# Designing a nanobody against a PaaX-like repressor domain

The target is the transcriptional repressor PaaX-like central Cas2-like domain-containing protein from Candidatus Doudnabacteria.

Target sequence: MPKAAKWDGRWWAVLADIPVKDRVWADQFRVKVKTLGFYPLQRTVWFYPFDPRDEIDFVAEFYHVYRFVTVIRVDKLNENDRQTLQKYFRDQKII

Starting nanobody, numbered sequentially along the chain: DVQLQASGGGSVQAGGSLRLSCVASQNVLSSNFAGWYRQVPGSQRERVALIFDDATSYAGSVEGRFTISRDNAKNSIYLQMNNLKPEDSAVYYCRAYRGRIYWGQGTQVTVSS

Here is the predicted structure of the unmutated complex.
Amino acid sequence: MPKAAKWDGRWWAVLADIPVKDRVWADQFRVKVKTLGFYPLQRTVWFYPFDPRDEIDFVAEFYHVYRFVTVIRVDKLNENDRQTLQKYFRDQKII
Amino acid sequence: DVQLQASGGGSVQAGGSLRLSCVASQNVLSSNFAGWYRQVPGSQRERVALIFDDATSYAGSVEGRFTISRDNAKNSIYLQMNNLKPEDSAVYYCRAYRGRIYWGQGTQVTVSS
Repeated sequence: MPKAAKWDGRWWAVLADIPVKDRVWADQFRVKVKTLGFYPLQRTVWFYPFDPRDEIDFVAEFYHVYRFVTVIRVDKLNENDRQTLQKYFRDQKII
Repeated sequence: DVQLQASGGGSVQAGGSLRLSCVASQNVLSSNFAGWYRQVPGSQRERVALIFDDATSYAGSVEGRFTISRDNAKNSIYLQMNNLKPEDSAVYYCRAYRGRIYWGQGTQVTVSS
């Protein structure tokens, strides 16, 4: 996973709405995303403090779910979510 | 700079075999995301075979016929292509990741019926 020398205070979100017929691949994708250190803010939404697009593109291709996965940059979150994410990634020593 | 050199392409009759090689100028192919893609003129580049650690993933159209492998000592990945079909004709590209994506220049595979 990418690490920058300084976090810019912005977040990246991975959105994946994978059809039920692809559940086995979806479960494998979710396990891998969690193993890579993403925080699962919602069932279909994962967060990371650095640009994950290259890694997520590969993982999504690897598990045959590329067409259902979108990566967006998030400039601001509500205070509760921001504090939750910051605590998690500080505890992991990523930021 | 990391450079990837793909080789091993050529012309072959349907049912034949080819082995592609991709050698990196730096150690970017060991224990990381790597793979093979192919492109027919006028189409988007498509995934063929990916390797991550010891796990592999294949496009459905090549599963059972193609095998990706890695040799960390030689800083290389390979694609063994068996039972080739005319629809396998394309330029084949290797890809590696080390903090960013690197692409090889490609090697042409032509399969005649």

All structures and binding outcomes here come from computed models, not measurements.

## CDR2 and its neighbours

The binder's Leu50 lies against target Phe58, Glu61 and Phe62, and its Ile101 against Asp54. Does changing leucine 50 to isoleucine and isoleucine 101 to tyrosine help or harm binding?

Prediction: It harms binding. The mutant has no reliable placement on the target, and neither change can be blamed alone. The starting design remains the parent.

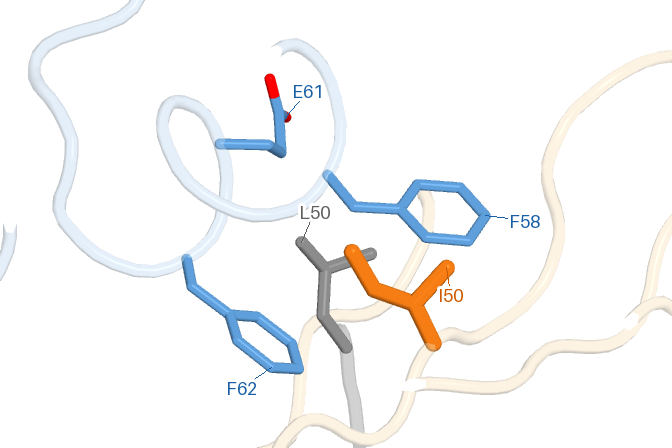
Leucine 50 to isoleucine near target Phe58, Glu61 and Phe62, with the old side chain gray, the new one orange and target residues blue. These views use one predicted model apiece and draw its polar contacts as dashes; the discussion ignores those that don't recur across predictions.

Binder Ser57 rests on target Phe62 and hydrogen-bonds to its backbone and to His64. Does serine 57 to proline make a better binder?

Prediction: No, a worse one, with an uncertain pose. Proline cannot donate hydrogen bonds and constrains the backbone, either of which could matter.

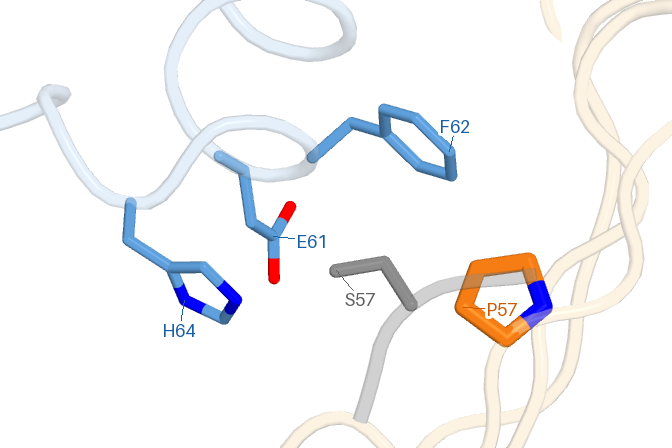
Serine 57 to proline near target Glu61, Phe62 and His64.

Binder Ala34 grazes target Phe58, while Phe52 contacts Lys32 and Phe58. How do alanine 34 to valine and phenylalanine 52 to leucine affect affinity?

Prediction: They probably raise it greatly, and this mutant becomes the parent. Val34 still only grazes Phe58, while Leu52 keeps the old contacts and adds target Phe62 and Tyr63. Leucine may nest among these rings better than another ring does, though the changes are not tested separately.

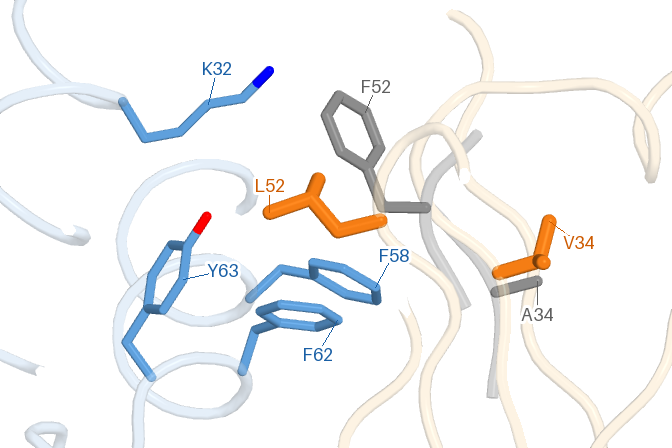
Phenylalanine 52 to leucine and alanine 34 to valine near target Lys32, Phe58, Phe62 and Tyr63.

Binder Asp53 forms a salt bridge with target Lys32. Does binding get better or worse with aspartate 53 to tyrosine?

Prediction: Worse, most likely. Tyr53 meets target Leu36 and binder Leu52 picks up Val59, but these nonpolar contacts apparently cannot replace the charge pair.

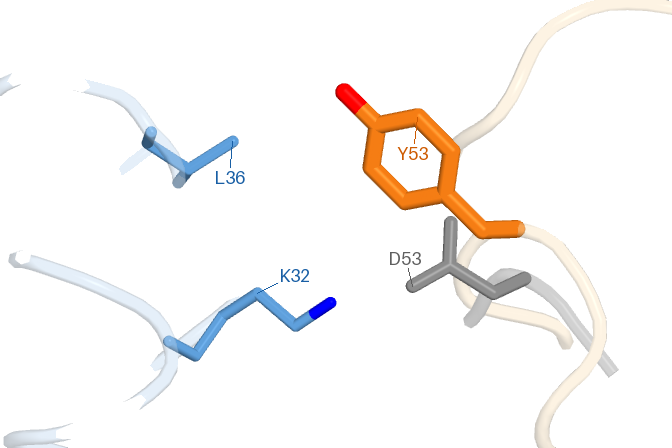
Aspartate 53 to tyrosine near target Lys32 and Leu36.

The parent's Leu50 touches target Phe58, Glu61 and Phe62. Does leucine 50 to arginine leave affinity intact?

Prediction: No, affinity drops sharply. The binder shifts to another pose, where Arg50 touches Phe58, forms a salt bridge with target Asp54 and hydrogen-bonds to its backbone. A long, charged side chain probably suits the original aromatic patch poorly.

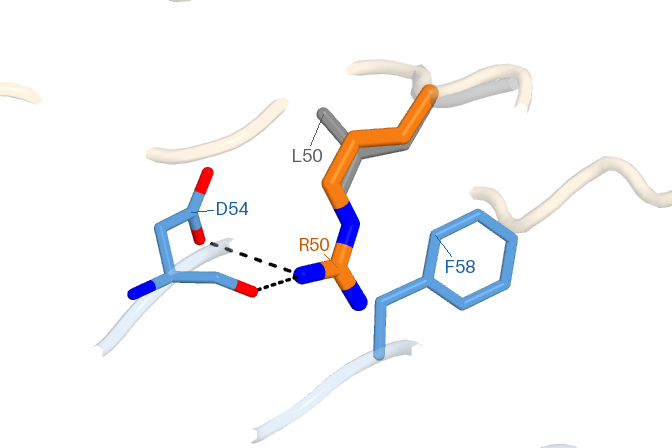
Leucine 50 to arginine near target Asp54 and Phe58, with the old binder laid onto the new pose.

The parent's Asp53 pairs with target Lys32. Does aspartate 53 to phenylalanine help or harm binding?

Prediction: It harms binding greatly. Phe53 leans on target Lys32 and Leu36 but cannot balance the lysine's charge. As with tyrosine, losing the salt bridge is the likely cost.

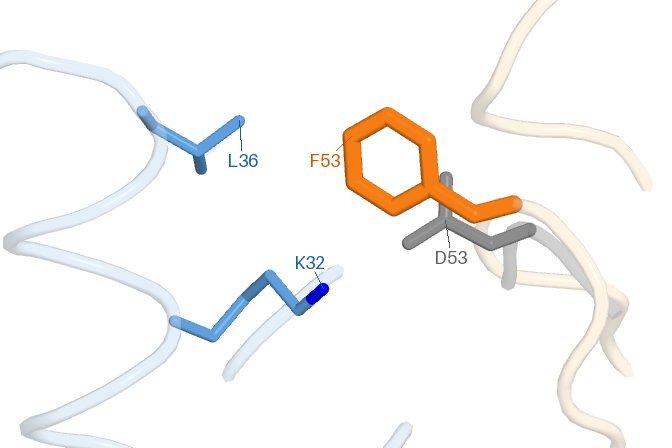
Aspartate 53 to phenylalanine near target Lys32 and Leu36.

## The loops along the target's helical face

In CDR1, binder Phe33 contacts target Glu55, Phe58 and Val59. Does phenylalanine 33 to glutamate make a better binder?

Prediction: No, it is about the same, so the parent stays. Glu33 keeps the Phe58 contact but brings like charge near Glu55, and binder Tyr97 loses its hydrogen bond to that residue. Binder Arg95 now reaches Phe58, which may partly compensate.

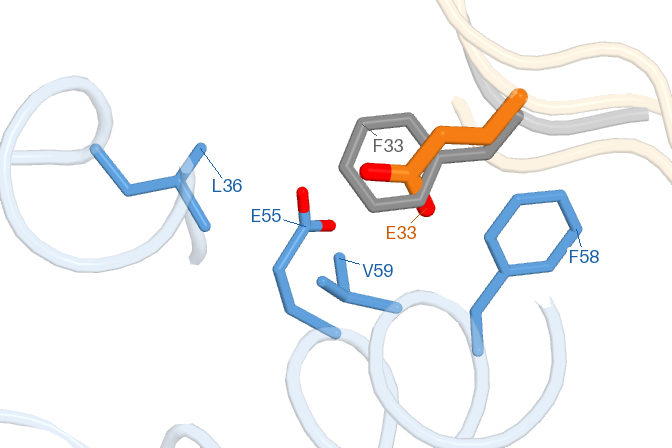
Phenylalanine 33 to glutamate near target Leu36, Glu55, Phe58 and Val59.

Binder Ile51 brushes target Phe58 and Phe62, while Tyr97 in CDR3 touches and hydrogen-bonds to Glu55. How do isoleucine 51 to aspartate and tyrosine 97 to aspartate affect affinity?

Prediction: They probably lower it greatly, and no dependable pose emerges. Asp97 might repel Glu55, or Asp51 might disturb the nanobody's fold.

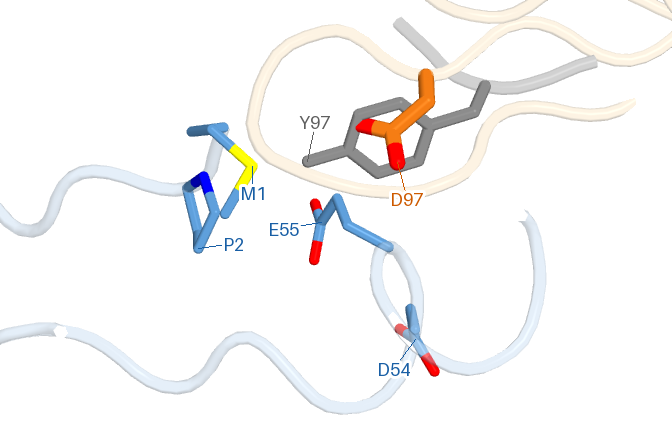
Tyrosine 97 to aspartate near target Met1, Pro2, Asp54 and Glu55.

Binder Ser57 hydrogen-bonds to target Phe62 and His64, while Arg95 only skims Asp54, Phe58 and Glu61 in this parent. Is binding better or worse with serine 57 to proline and arginine 95 to serine?

Prediction: Much worse, most likely, with no trustworthy pose. Proline alone hurt the earlier parent, so it probably contributes; the share of Ser95 is unknown.

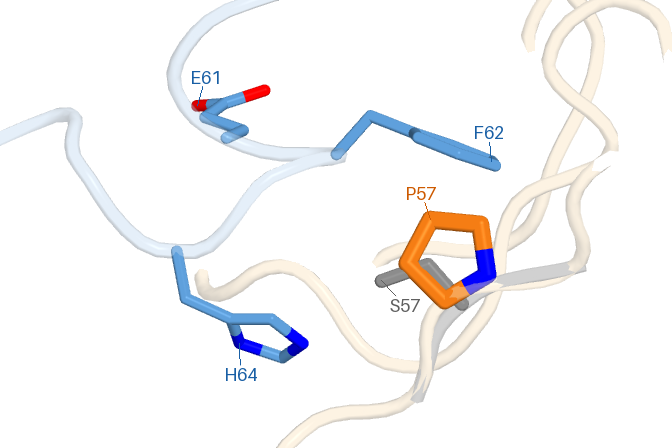
Serine 57 to proline near target Glu61, Phe62 and His64, with the mutant laid onto the earlier design's pose.

Binder Leu52 sits among target Lys32, Phe58, Phe62 and Tyr63. Does leucine 52 to tyrosine leave affinity intact?

Prediction: No, affinity drops. Tyr52 keeps Lys32 and Phe62 but loses Phe58 and Tyr63, suggesting that a broad, rigid ring fits less snugly.

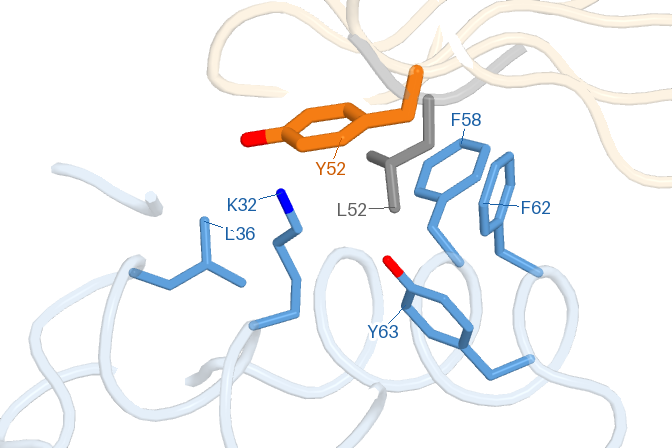
Leucine 52 to tyrosine near target Lys32, Leu36, Phe58, Phe62 and Tyr63.

Binder Ile101 rests against target Asp54. Does isoleucine 101 to arginine help or harm binding?

Prediction: Neither, really, and the change is not kept. Arg101 adds a salt bridge and a backbone hydrogen bond with Asp54, while binder Arg95 reaches the Asp54 backbone and Phe58. These polar gains may merely repay the cost of shedding water.

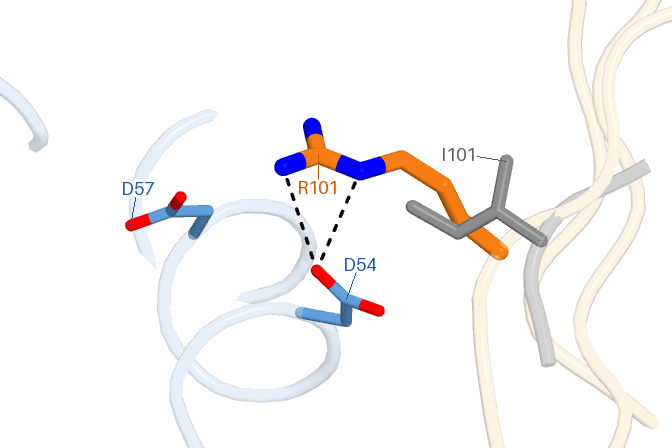
Isoleucine 101 to arginine near target Asp54 and Asp57.

Binder Leu50 covers target Phe58, Glu61 and Phe62, and Arg95 lightly touches Asp54, Phe58 and Glu61. Do leucine 50 to aspartate and arginine 95 to tyrosine make a better binder?

Prediction: No, a far worse one, whose position is unresolved. Together they add negative charge and remove positive charge beside an acidic surface, a plausible source of repulsion.

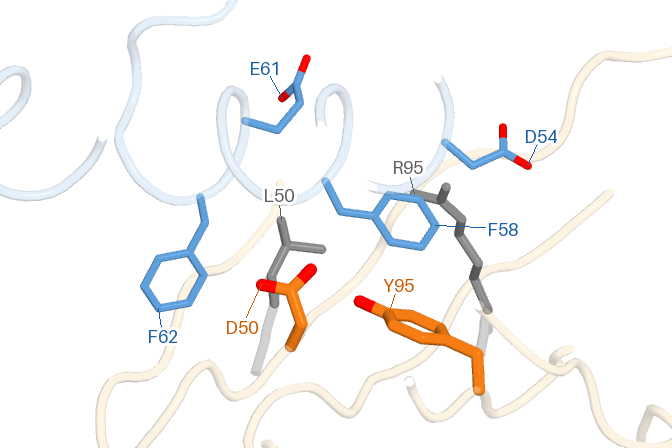
Leucine 50 to aspartate and arginine 95 to tyrosine near target Asp54, Phe58, Glu61 and Phe62.

## CDR2 against target Phe62

The parent's Leu52 reaches target Lys32, Phe58, Phe62 and Tyr63. How does leucine 52 to isoleucine affect affinity?

Prediction: It probably lowers it. Ile52 holds Phe58 and Phe62 and meets Val59, but loses Lys32 and Tyr63. These side chains are equal in size, so the position of the branch seems to matter.

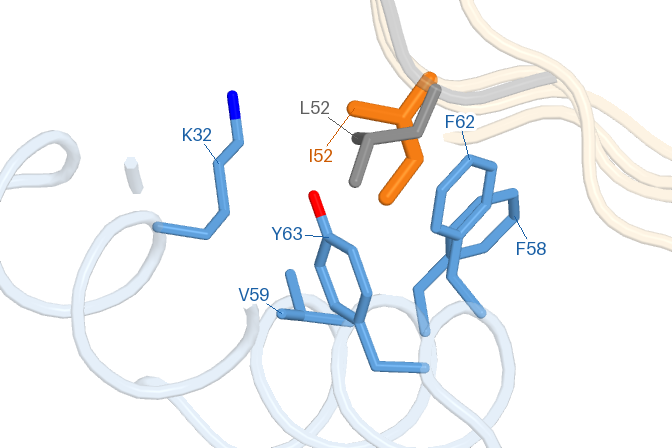
Leucine 52 to isoleucine near target Lys32, Phe58, Val59, Phe62 and Tyr63.

Binder Ala55 touches target Phe62. Does binding get better or worse with alanine 55 to isoleucine?

Prediction: Worse, most likely. Ile55 touches the same ring and finds no new partner. The contacts do not explain the loss, though crowding is possible.

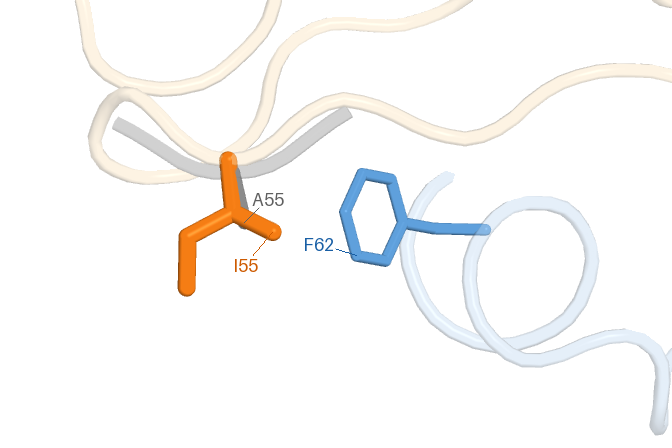
Alanine 55 to isoleucine near target Phe62.

Binder Leu50 and Leu52 both contact target Phe58 and Phe62, with Leu50 also reaching Glu61 and Leu52 reaching Lys32 and Tyr63. Do leucine 50 to serine and leucine 52 to asparagine leave affinity intact?

Prediction: No, affinity falls steeply. Ser50 retains only Phe58; Asn52 touches both phenylalanines and hydrogen-bonds to Lys32. Binder Arg47 also loses its hydrogen bond to target His64. Small polar side chains probably cover the aromatic patch poorly.

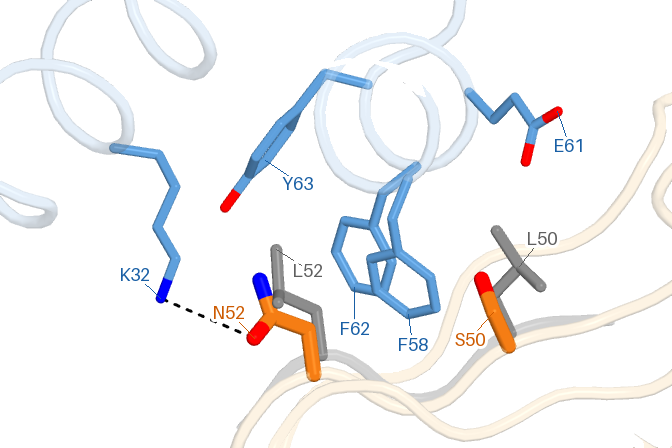
Leucine 52 to asparagine and leucine 50 to serine near target Lys32, Phe58, Glu61, Phe62 and Tyr63.

## The loops facing target Glu55 and Lys32

Binder Tyr97 lies against target Glu55 and hydrogen-bonds to it. Does tyrosine 97 to leucine help or harm binding?

Prediction: It helps, and this mutant becomes the parent. Leu97 gives up the hydrogen bond but contacts both target Asp54 and Glu55. A close fit against their carbon portions may be worth more than that bond.

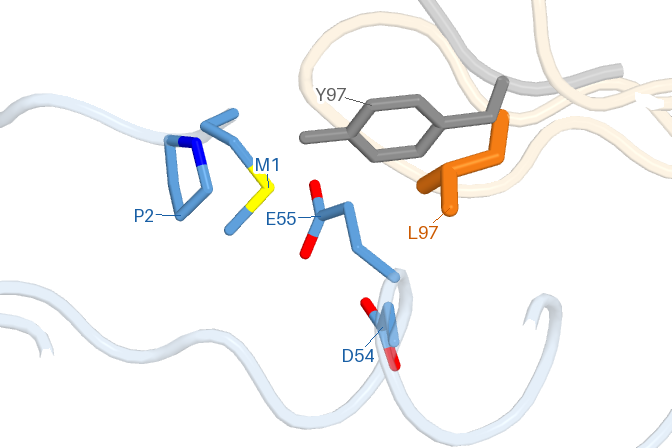
Tyrosine 97 to leucine near target Met1, Pro2, Asp54 and Glu55.

Binder Phe33 now contacts target Glu55 and Phe58, while Ile51 grazes Phe58 and Phe62. Do phenylalanine 33 to leucine and isoleucine 51 to valine make a better binder?

Prediction: No, a much worse one. Leu33 keeps only Phe58, and Val51 stays marginal. Binder Arg47 no longer rests against target Glu61, and Ser57 loses its bond to His64, suggesting that the paired changes loosen the wider interface.

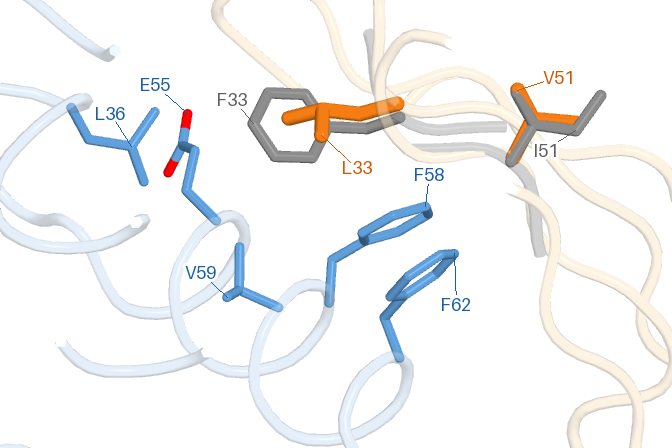
Phenylalanine 33 to leucine and isoleucine 51 to valine near target Leu36, Glu55, Phe58, Val59 and Phe62.

The parent's Phe33 meets target Glu55 and Phe58. How does phenylalanine 33 to methionine affect affinity?

Prediction: It probably lowers it greatly. Met33 touches the same residues, but the binder adopts a different pose. The contacts do not explain why methionine fares badly when glutamate was tolerated in the previous parent.

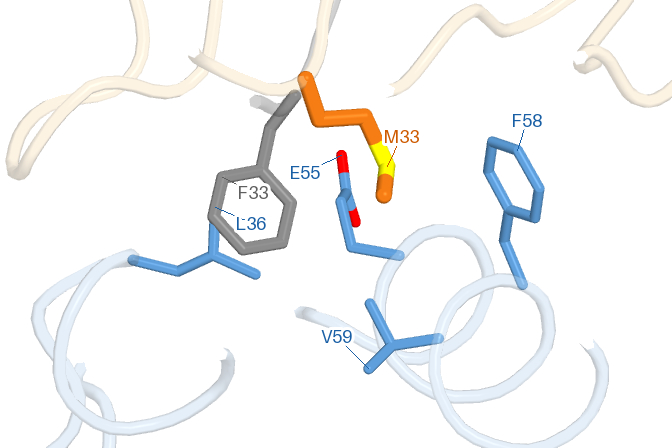
Phenylalanine 33 to methionine near target Leu36, Glu55, Phe58 and Val59, with the old binder laid onto the new pose.

Binder Leu52 contacts target Lys32, Phe58, Val59, Phe62 and Tyr63, and Asp53 pairs with Lys32. Is binding better or worse with leucine 52 to tyrosine and aspartate 53 to asparagine?

Prediction: Far worse, most likely. In an altered pose, Tyr52 hydrogen-bonds to Lys32 and touches only it and Phe58, while Asn53 has no lasting target contact. Poorer packing and the missing salt bridge probably both contribute.

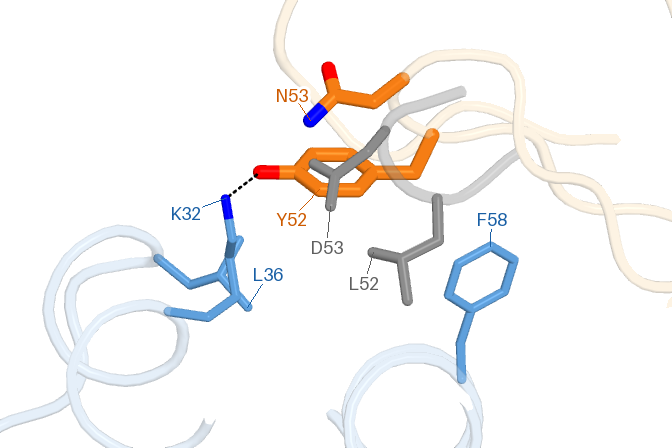
Leucine 52 to tyrosine and aspartate 53 to asparagine near target Lys32, Leu36 and Phe58, with the old binder laid onto the new pose.

## What this target wants

The best design carries alanine 34 to valine, phenylalanine 52 to leucine and tyrosine 97 to leucine. It is predicted to bind far better than the start, with moderate confidence in its modelled interface.

Final sequence: DVQLQASGGGSVQAGGSLRLSCVASQNVLSSNFVGWYRQVPGSQRERVALILDDATSYAGSVEGRFTISRDNAKNSIYLQMNNLKPEDSAVYYCRALRGRIYWGQGTQVTVSS

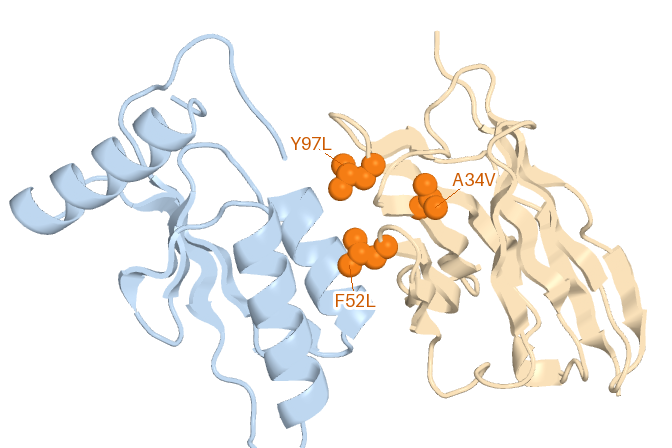
The whole final complex, with the target pale blue, the binder pale orange and side chains that differ from the start as orange spheres.

The predictions favor leucines at binder positions 50 and 52, covering the aromatic patch around target Phe58 and Phe62. Beside them, they favor a small Ala55, an acidic Asp53 for target Lys32, and Ser57 for hydrogen bonds to the Phe62 backbone and His64. Near target Asp54 and Glu55, they favor Leu97 and retaining Phe33, while position 101 accepts isoleucine or arginine. Binder Tyr37, Arg47 and Arg95 make polar contacts with target Glu61, though none is changed on its own.

The predictions argue against charged or small polar residues at binder position 50, rings or isoleucine at 52, aromatic replacements for Asp53, extra bulk at 55, proline at 57 and methionine at 33. They favor a close fit to the aromatic patch, with the existing polar contacts around it preserved.